# Designing a minibinder for 7,8-dihydroneopterin aldolase

The target is 7,8-dihydroneopterin aldolase from Lactobacillales, an enzyme of folate biosynthesis. The site combines a short, charged helical stretch, nearby strand residues and a long loop. A 66-residue minibinder meets it with two helices.

Target sequence: MYCIKINNMKFHSHIGKYAEEKKMGQNLEIDLRVEMNKFVVTDKIEDTISYSQFYEIISEIVSNSRVDLIETLAQKIIFEIKKVDEKKIIDVIVNVRKLSVPIDGIFDNVEVEMRGR

Starting binder: QFRNRQIRGLYEQYQYYRRYTRRAKAAGEGSEEELERDRRYIEFLRNLLKRLIRKHRRLQRRARQQ

Backbone model:
Amino acid sequence: MYCIKINNMKFHSHIGKYAEEKKMGQNLEIDLRVEMNKFVVTDKIEDTISYSQFYEIISEIVSNSRVDLIETLAQKIIFEIKKVDEKKIIDVIVNVRKLSVPIDGIFDNVEVEMRGR
Amino acid sequence: QFRNRQIRGLYEQYQYYRRYTRRAKAAGEGSEEELERDRRYIEFLRNLLKRLIRKHRRLQRRARQQ
């Protein structure tokens, strides 16, 4: 068993509850972790999944999404990533971070972590 | 130069929105109501940044006194 990770992907998204956020956008950071059910013992491309495909799927979802909540974005990502190979993919974990949250408090960010088995 | 990631993120977003609305106004884009709504949100961000910067300074001063 092994994991494929894409760490700290950076996107400009039009996700958010406020009309201004949907219009002008905000920056997000996304982590992906995909657990695979097969130990890779061969040096053959057809035996693995392209992580560039994962990135492209996420990029497409973020680019097209106009949802209110990052939880909804995370759900969409999990759903589409699992479809890439439902046989080989055991688990998908997504972290989505907002770096600019309009809350009167001192913290680094707000992060949603979602797991889809 | 903001070390706290939340304050830095908000500052960068505030600056980006200011540039965005200046360009839109110069290009004649958006209704008057839309531009006023954007201006109000930018002012909200500015005021929030002021409060966060003050709060962060207080926390830093207290940490140094210990």

All structures and binding outcomes here are computed predictions, not assay results. Each variant makes one or two swaps in the incumbent, the best design so far.

## Arg5Ala/Gly9Asn

In the binder's first helix, Arg5 forms a salt bridge with target Glu29 and rests on Asp108, while Gly9 grazes target Leu99 and Ser100. What do alanine and asparagine do here?

Prediction: The variant ranks higher and becomes the incumbent. Ala5 keeps only the Asp108 contact, while Asn9 hydrogen-bonds to the target's Leu99 backbone and Ser100. These bonds may outweigh the lost salt bridge, though neither swap is tested alone.

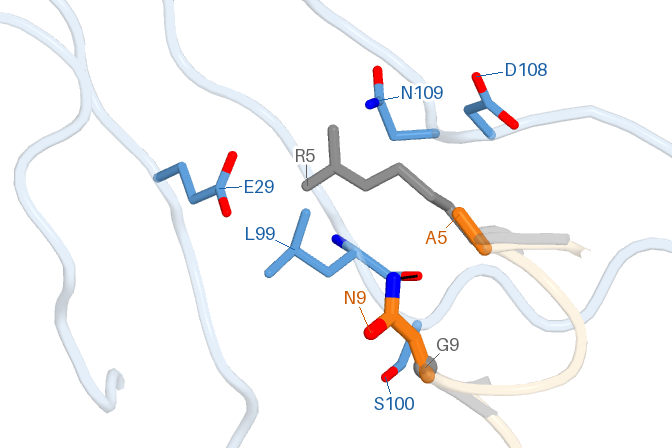
Arg5Ala/Gly9Asn, with old side chains gray, new ones orange, and target residues including Glu29, Leu99, Ser100 and Asp108 blue. The close-ups each come from a single predicted structure, whose polar contacts are dashed; some don't hold up in repeat predictions, and the text doesn't count them.

## Leu52Lys

Leu52, in the binder's second helix, lies against target Asp104, Gly105 and Ile106. How does lysine compare?

Prediction: A weaker binder is expected, so leucine stays. Lys52 hydrogen-bonds to the target backbone at Ile103 and Gly105, which may not repay the cost of partly burying a charge.

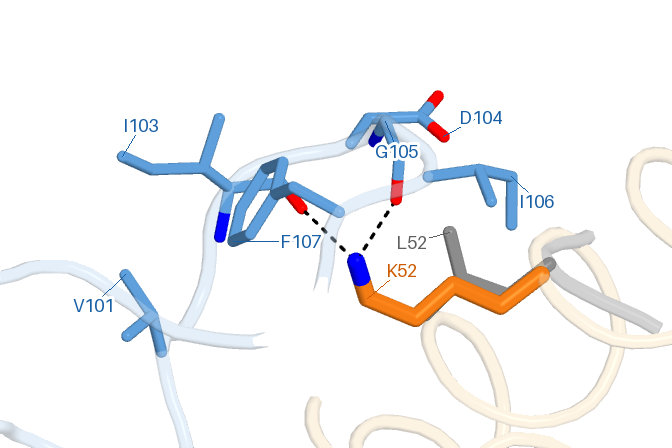
Leu52Lys beside target Ile103, Asp104, Gly105 and Ile106.

## Leu45Ile/His56Ser

On the same helix, binder Leu45 brushes target Pro102, and binder His56 leans on target Ile106. What follows from isoleucine and serine?

Prediction: The ranking is about level, and the incumbent stands. Ile45 has no lasting target contact, Ser56 hardly reaches Ile106, and binder Leu59 loses it, suggesting these contacts contribute little.

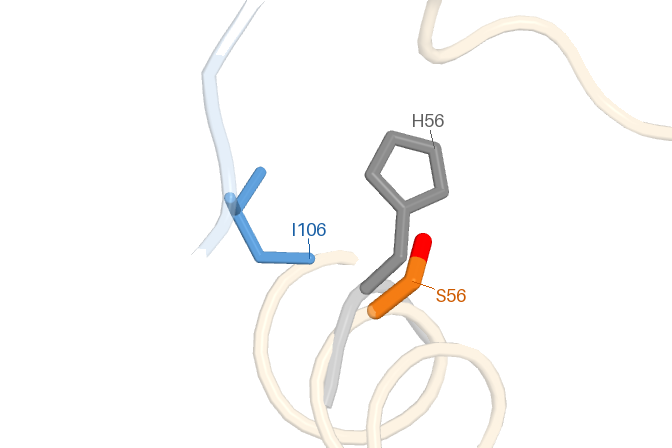
His56Ser beside target Ile106.

## Leu48Glu

Binder Leu48 covers Pro102, Ile103 and Asp104 in the target loop. What happens with glutamate?

Prediction: The calculation disfavors the swap, and it is dropped. Of those contacts, Glu48 retains only Pro102. A carboxylate probably suits neither the nonpolar patch nor the acidic Asp104 beside it.

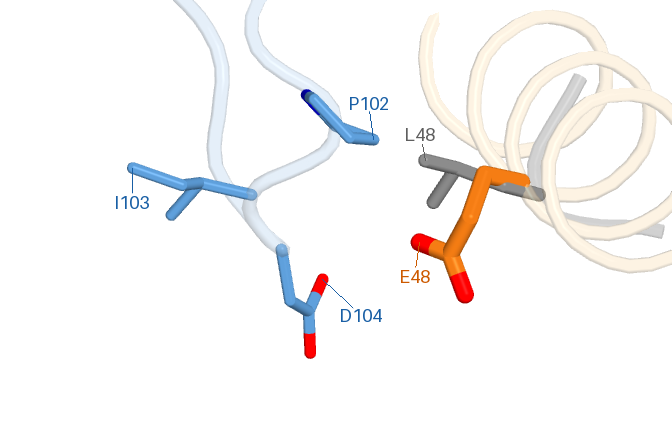
Leu48Glu with target Pro102, Ile103 and Asp104.

## Tyr41Glu

Tyr41, in the binder's second helix, sits against target Tyr18 and Glu20. What if it becomes glutamate?

Prediction: The modelled interface deteriorates sharply, so tyrosine remains. Glu41 loses the Tyr18 contact and puts negative charge near Glu20. Lost packing and repulsion probably both count.

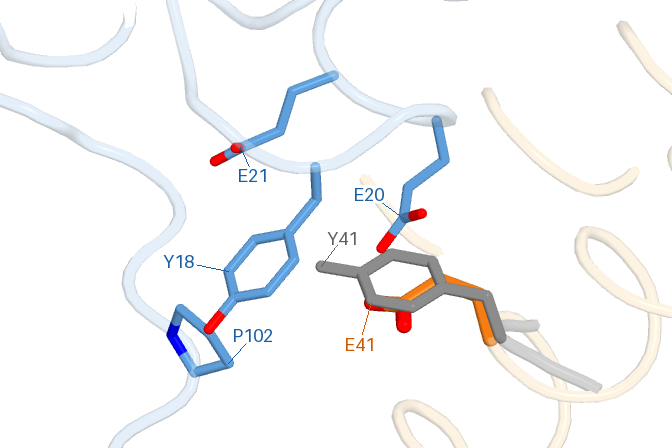
Tyr41Glu among target Tyr18, Glu20, Glu21 and Pro102.

## Arg37Glu/Leu52His

Binder Arg37 just reaches target Glu20, while binder Leu52 contacts target Asp104 through Ile106. How do glutamate and histidine fare?

Prediction: The pair ranks far lower and is discarded. Glu37 sits near the like-charged Glu20, and His52 loses Ile106. Either change could be responsible.

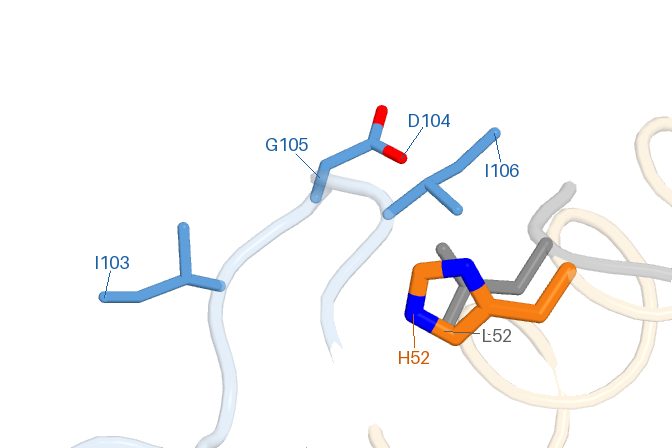
Leu52His with target Ile103, Asp104, Gly105 and Ile106.

## Leu10Ala

Leu10, in the binder's first helix, nestles against target Ser100 and Val101. What does alanine change?

Prediction: The swap is predicted to diminish binding and is not kept. Ala10 only skims Ser100, so it is probably too short to fill the space against the loop.

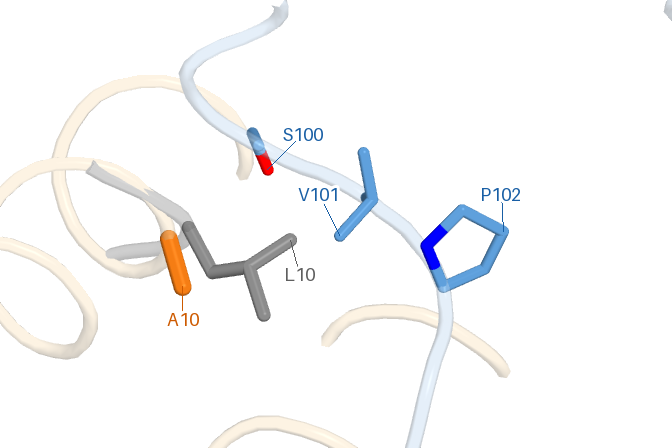
Leu10Ala facing target Ser100, Val101 and Pro102.

## Gln13Tyr

One turn along, binder Gln13 touches target Ser100. How does tyrosine perform?

Prediction: A much weaker binder is expected, and the incumbent holds. Tyr13 still touches Ser100, but binder Asn9 and Tyr17 lose hydrogen bonds to the target backbone at Leu99 and Gly25. The ring may nudge the helix out of position.

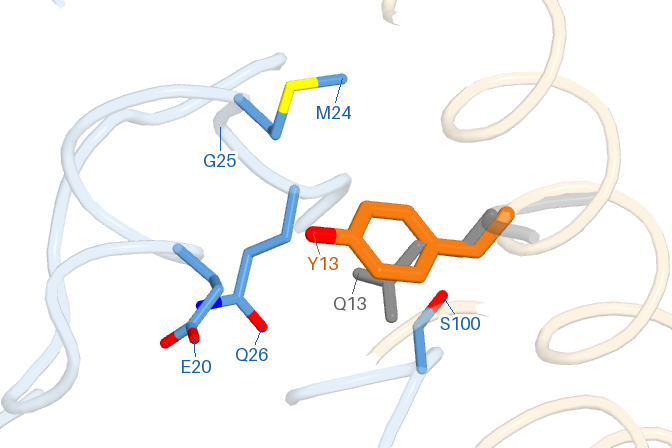
Gln13Tyr near target Met24, Gly25, Gln26 and Ser100.

## Tyr20Ile/Ala24Glu

Farther along the first helix, binder Tyr20 rests on target Met24, and binder Ala24 has no consistent target partner. What comes of isoleucine and glutamate?

Prediction: The modelled interface ranks about the same, and neither swap is adopted. Ile20 keeps the Met24 contact, and binder Glu24 and Glu34 form salt bridges with target Lys23. Binder Tyr16 loses its hold on Met24, perhaps cancelling those gains.

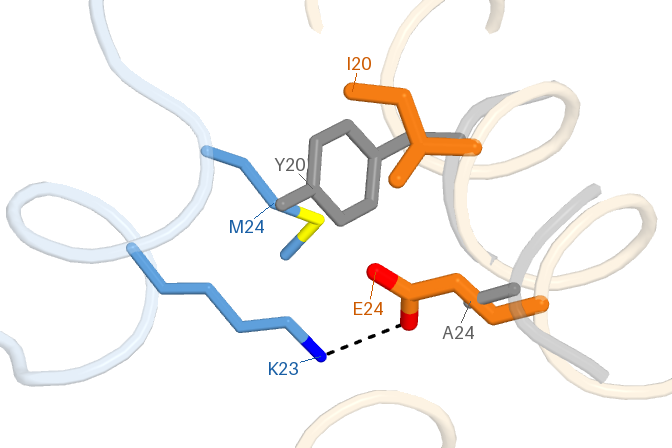
Tyr20Ile/Ala24Glu beside target Lys23 and Met24.

## Tyr41Phe

Binder Tyr41 contacts target Tyr18 and Glu20. Does removing its hydroxyl matter?

Prediction: Expected binding is essentially unchanged, and tyrosine stays. Phe41 keeps both contacts. Set beside Tyr41Glu, this suggests that the ring matters more than the hydroxyl.

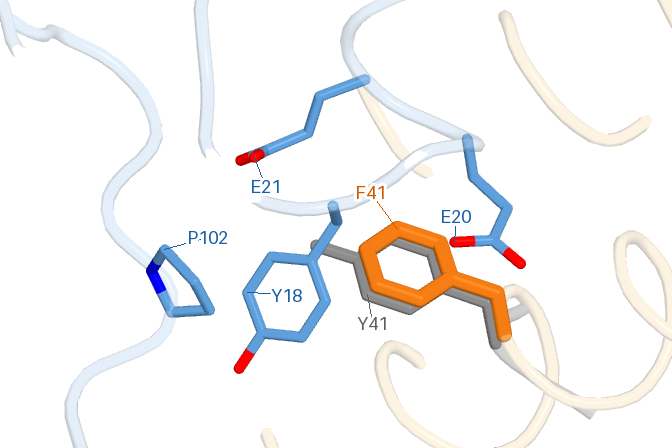
Tyr41Phe among target Tyr18, Glu20, Glu21 and Pro102.

## Ala5Tyr/Lys55Gln

Binder Ala5 touches target Asp108. Binder Lys55 lies on target Ile106 and holds Asp104 through a salt bridge and a hydrogen bond to its backbone. What do tyrosine and glutamine bring?

Prediction: This variant ranks lower and is set aside. Tyr5 still touches Asp108, while Gln55 keeps only Ile106. Losing both links to Asp104 is a plausible cause, though Tyr5 may contribute.

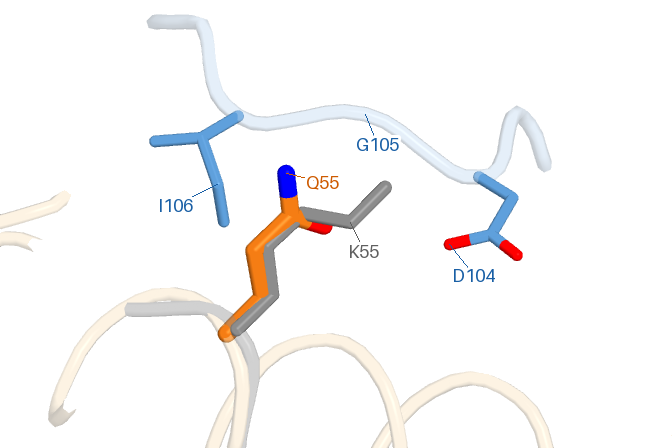
Lys55Gln with target Asp104, Gly105 and Ile106.

## Gln13Arg/Ala24Glu

Binder Gln13 rests on target Ser100, and binder Ala24 still lacks a steady partner. What is the effect of arginine and glutamate?

Prediction: The pair is predicted to boost binding, and both swaps carry forward. Arg13 forms a salt bridge with target Glu21 and hydrogen-bonds to Gln26 and Ser100, while Glu24 pairs with target Lys23. Matching charges probably helps. The earlier level result involving Ala24Glu hints at Arg13, but neither swap is isolated.

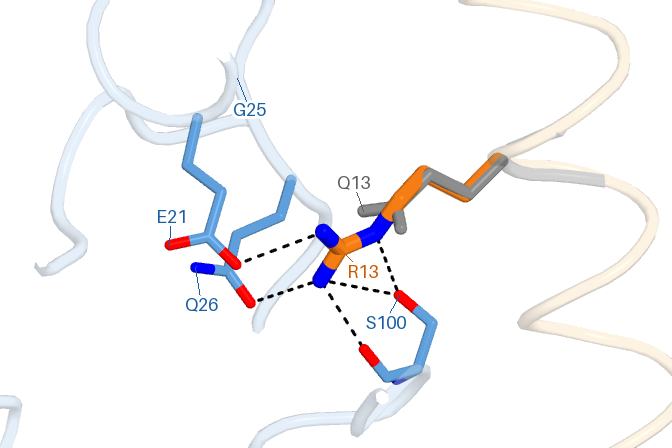
Gln13Arg with target Glu21, Gly25, Gln26 and Ser100.

## Gln6Trp/Glu24Ser

Binder Gln6, early in the first helix, hydrogen-bonds to the target's Val101 backbone and touches Phe107 and Asp108. Binder Glu24 pairs with target Lys23. How do tryptophan and serine compare?

Prediction: The calculation strongly disfavors them, leaving the incumbent in place. Trp6 spreads across more of the loop and bonds to the target backbone at Gly105 instead of Val101, while Ser24 loses the salt bridge. Crowding, the missing charge pair or both may be responsible.

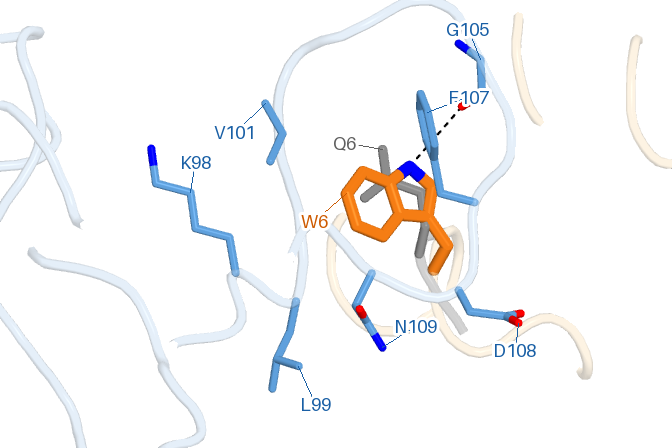
Gln6Trp amid target Leu99, Val101, Gly105, Phe107 and Asp108.

## Gln6Asn

Binder Gln6 sits among target Val101, Phe107 and Asp108. What if its side chain is one carbon shorter?

Prediction: The modelled interface improves, giving a new incumbent. Asn6 keeps those contacts and adds a backbone-to-backbone hydrogen bond with Asp108, while binder Leu10 gains contact with target Val101 and Pro102. The shorter amide may let the helix settle closer.

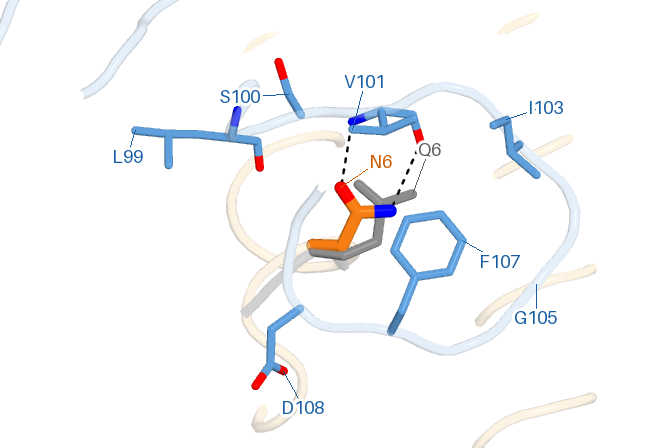
Gln6Asn amid target Val101, Phe107 and Asp108.

## Asn6Gln/Tyr16Arg

Binder Asn6 bonds to the target backbone at Val101 and Asp108, and binder Tyr16 leans on target Met24. What happens with glutamine and arginine?

Prediction: Expected binding falls steeply, so both swaps are dropped. Gln6 loses the Asp108 bond, though it gains one to target Ile103, and Arg16 only grazes target His12, Met24 and Asn27. Undoing the previous swap probably explains some of the fall, and poorer packing on Met24 may add to it.

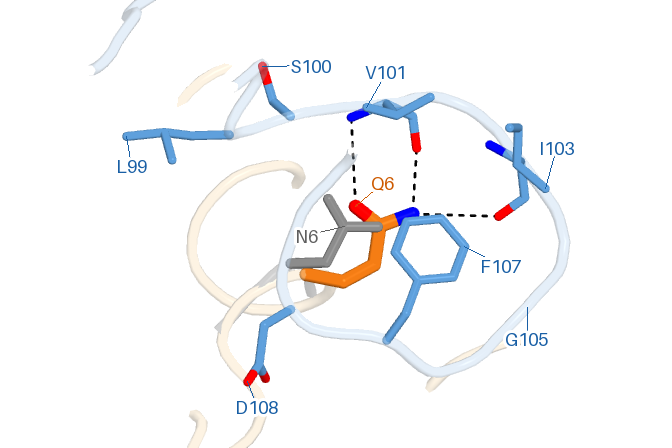
Asn6Gln near target Val101, Ile103, Phe107 and Asp108.

## Leu10Tyr/Tyr20Phe

Binder Leu10 contacts target Ser100 through Pro102, while binder Tyr20 lies on target Lys23 and Met24. Where do tyrosine and phenylalanine leave the design?

Prediction: It ranks far lower, and the incumbent stays. Both positions keep their partners, but binder Asn4 and Asn6 lose hydrogen bonds to target Phe107 and Asp108. The bulkier Tyr10 may displace the start of the helix, though the contacts do not settle the cause.

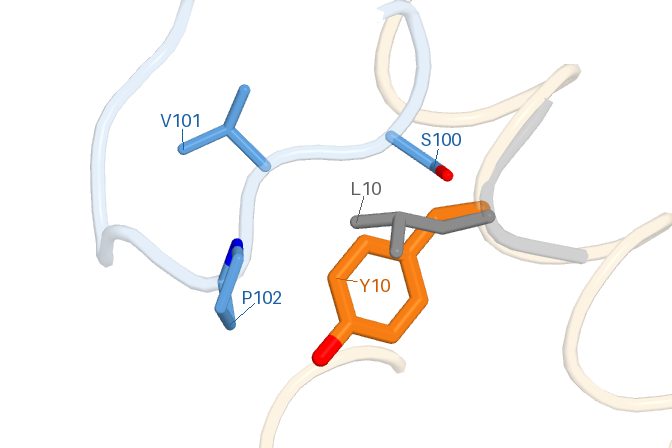
Leu10Tyr facing target Ser100, Val101 and Pro102.

## The final design

The best design carries Arg5Ala/Gln6Asn/Gly9Asn/Gln13Arg/Ala24Glu. It ranks far higher than the start, and its interface is predicted with confidence.

Final binder: QFRNANIRNLYERYQYYRRYTRREKAAGEGSEEELERDRRYIEFLRNLLKRLIRKHRRLQRRARQQ

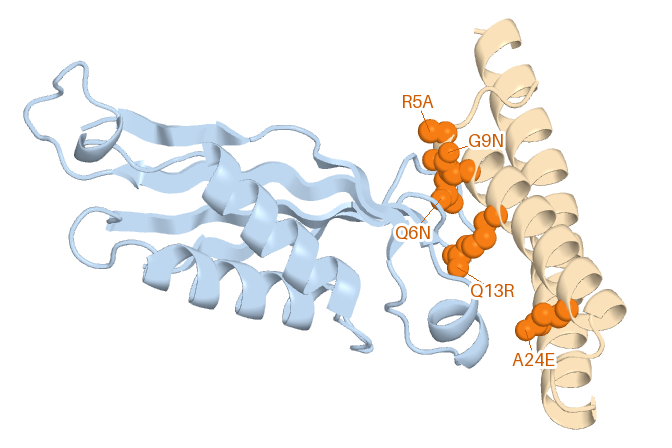
The final complex, with the target pale blue, the binder pale orange and side chains that differ from the start as orange spheres.

## What this target wants

Along the target loop from Leu99 to Asp108, the predictions favor compact side chains that hydrogen-bond to its backbone: asparagine at binder position 6 and, tested together with Ala5, at 9. Leucines at binder positions 10, 48 and 52 supply the preferred packing. Around the target's helical stretch, the favored design has aromatic rings at binder positions 16 and 41, with tyrosine or phenylalanine serving at 41.

The calculation also favors designs with complementary charges: binder Arg13, Glu24 and Lys55 opposite target Glu21, Lys23 and Asp104, respectively.

The disfavored variants, several with paired swaps, suggest avoiding further acids near target Glu20, charges at binder positions 48 and 52, alanine at 10, and large rings at 6, 10 and 13.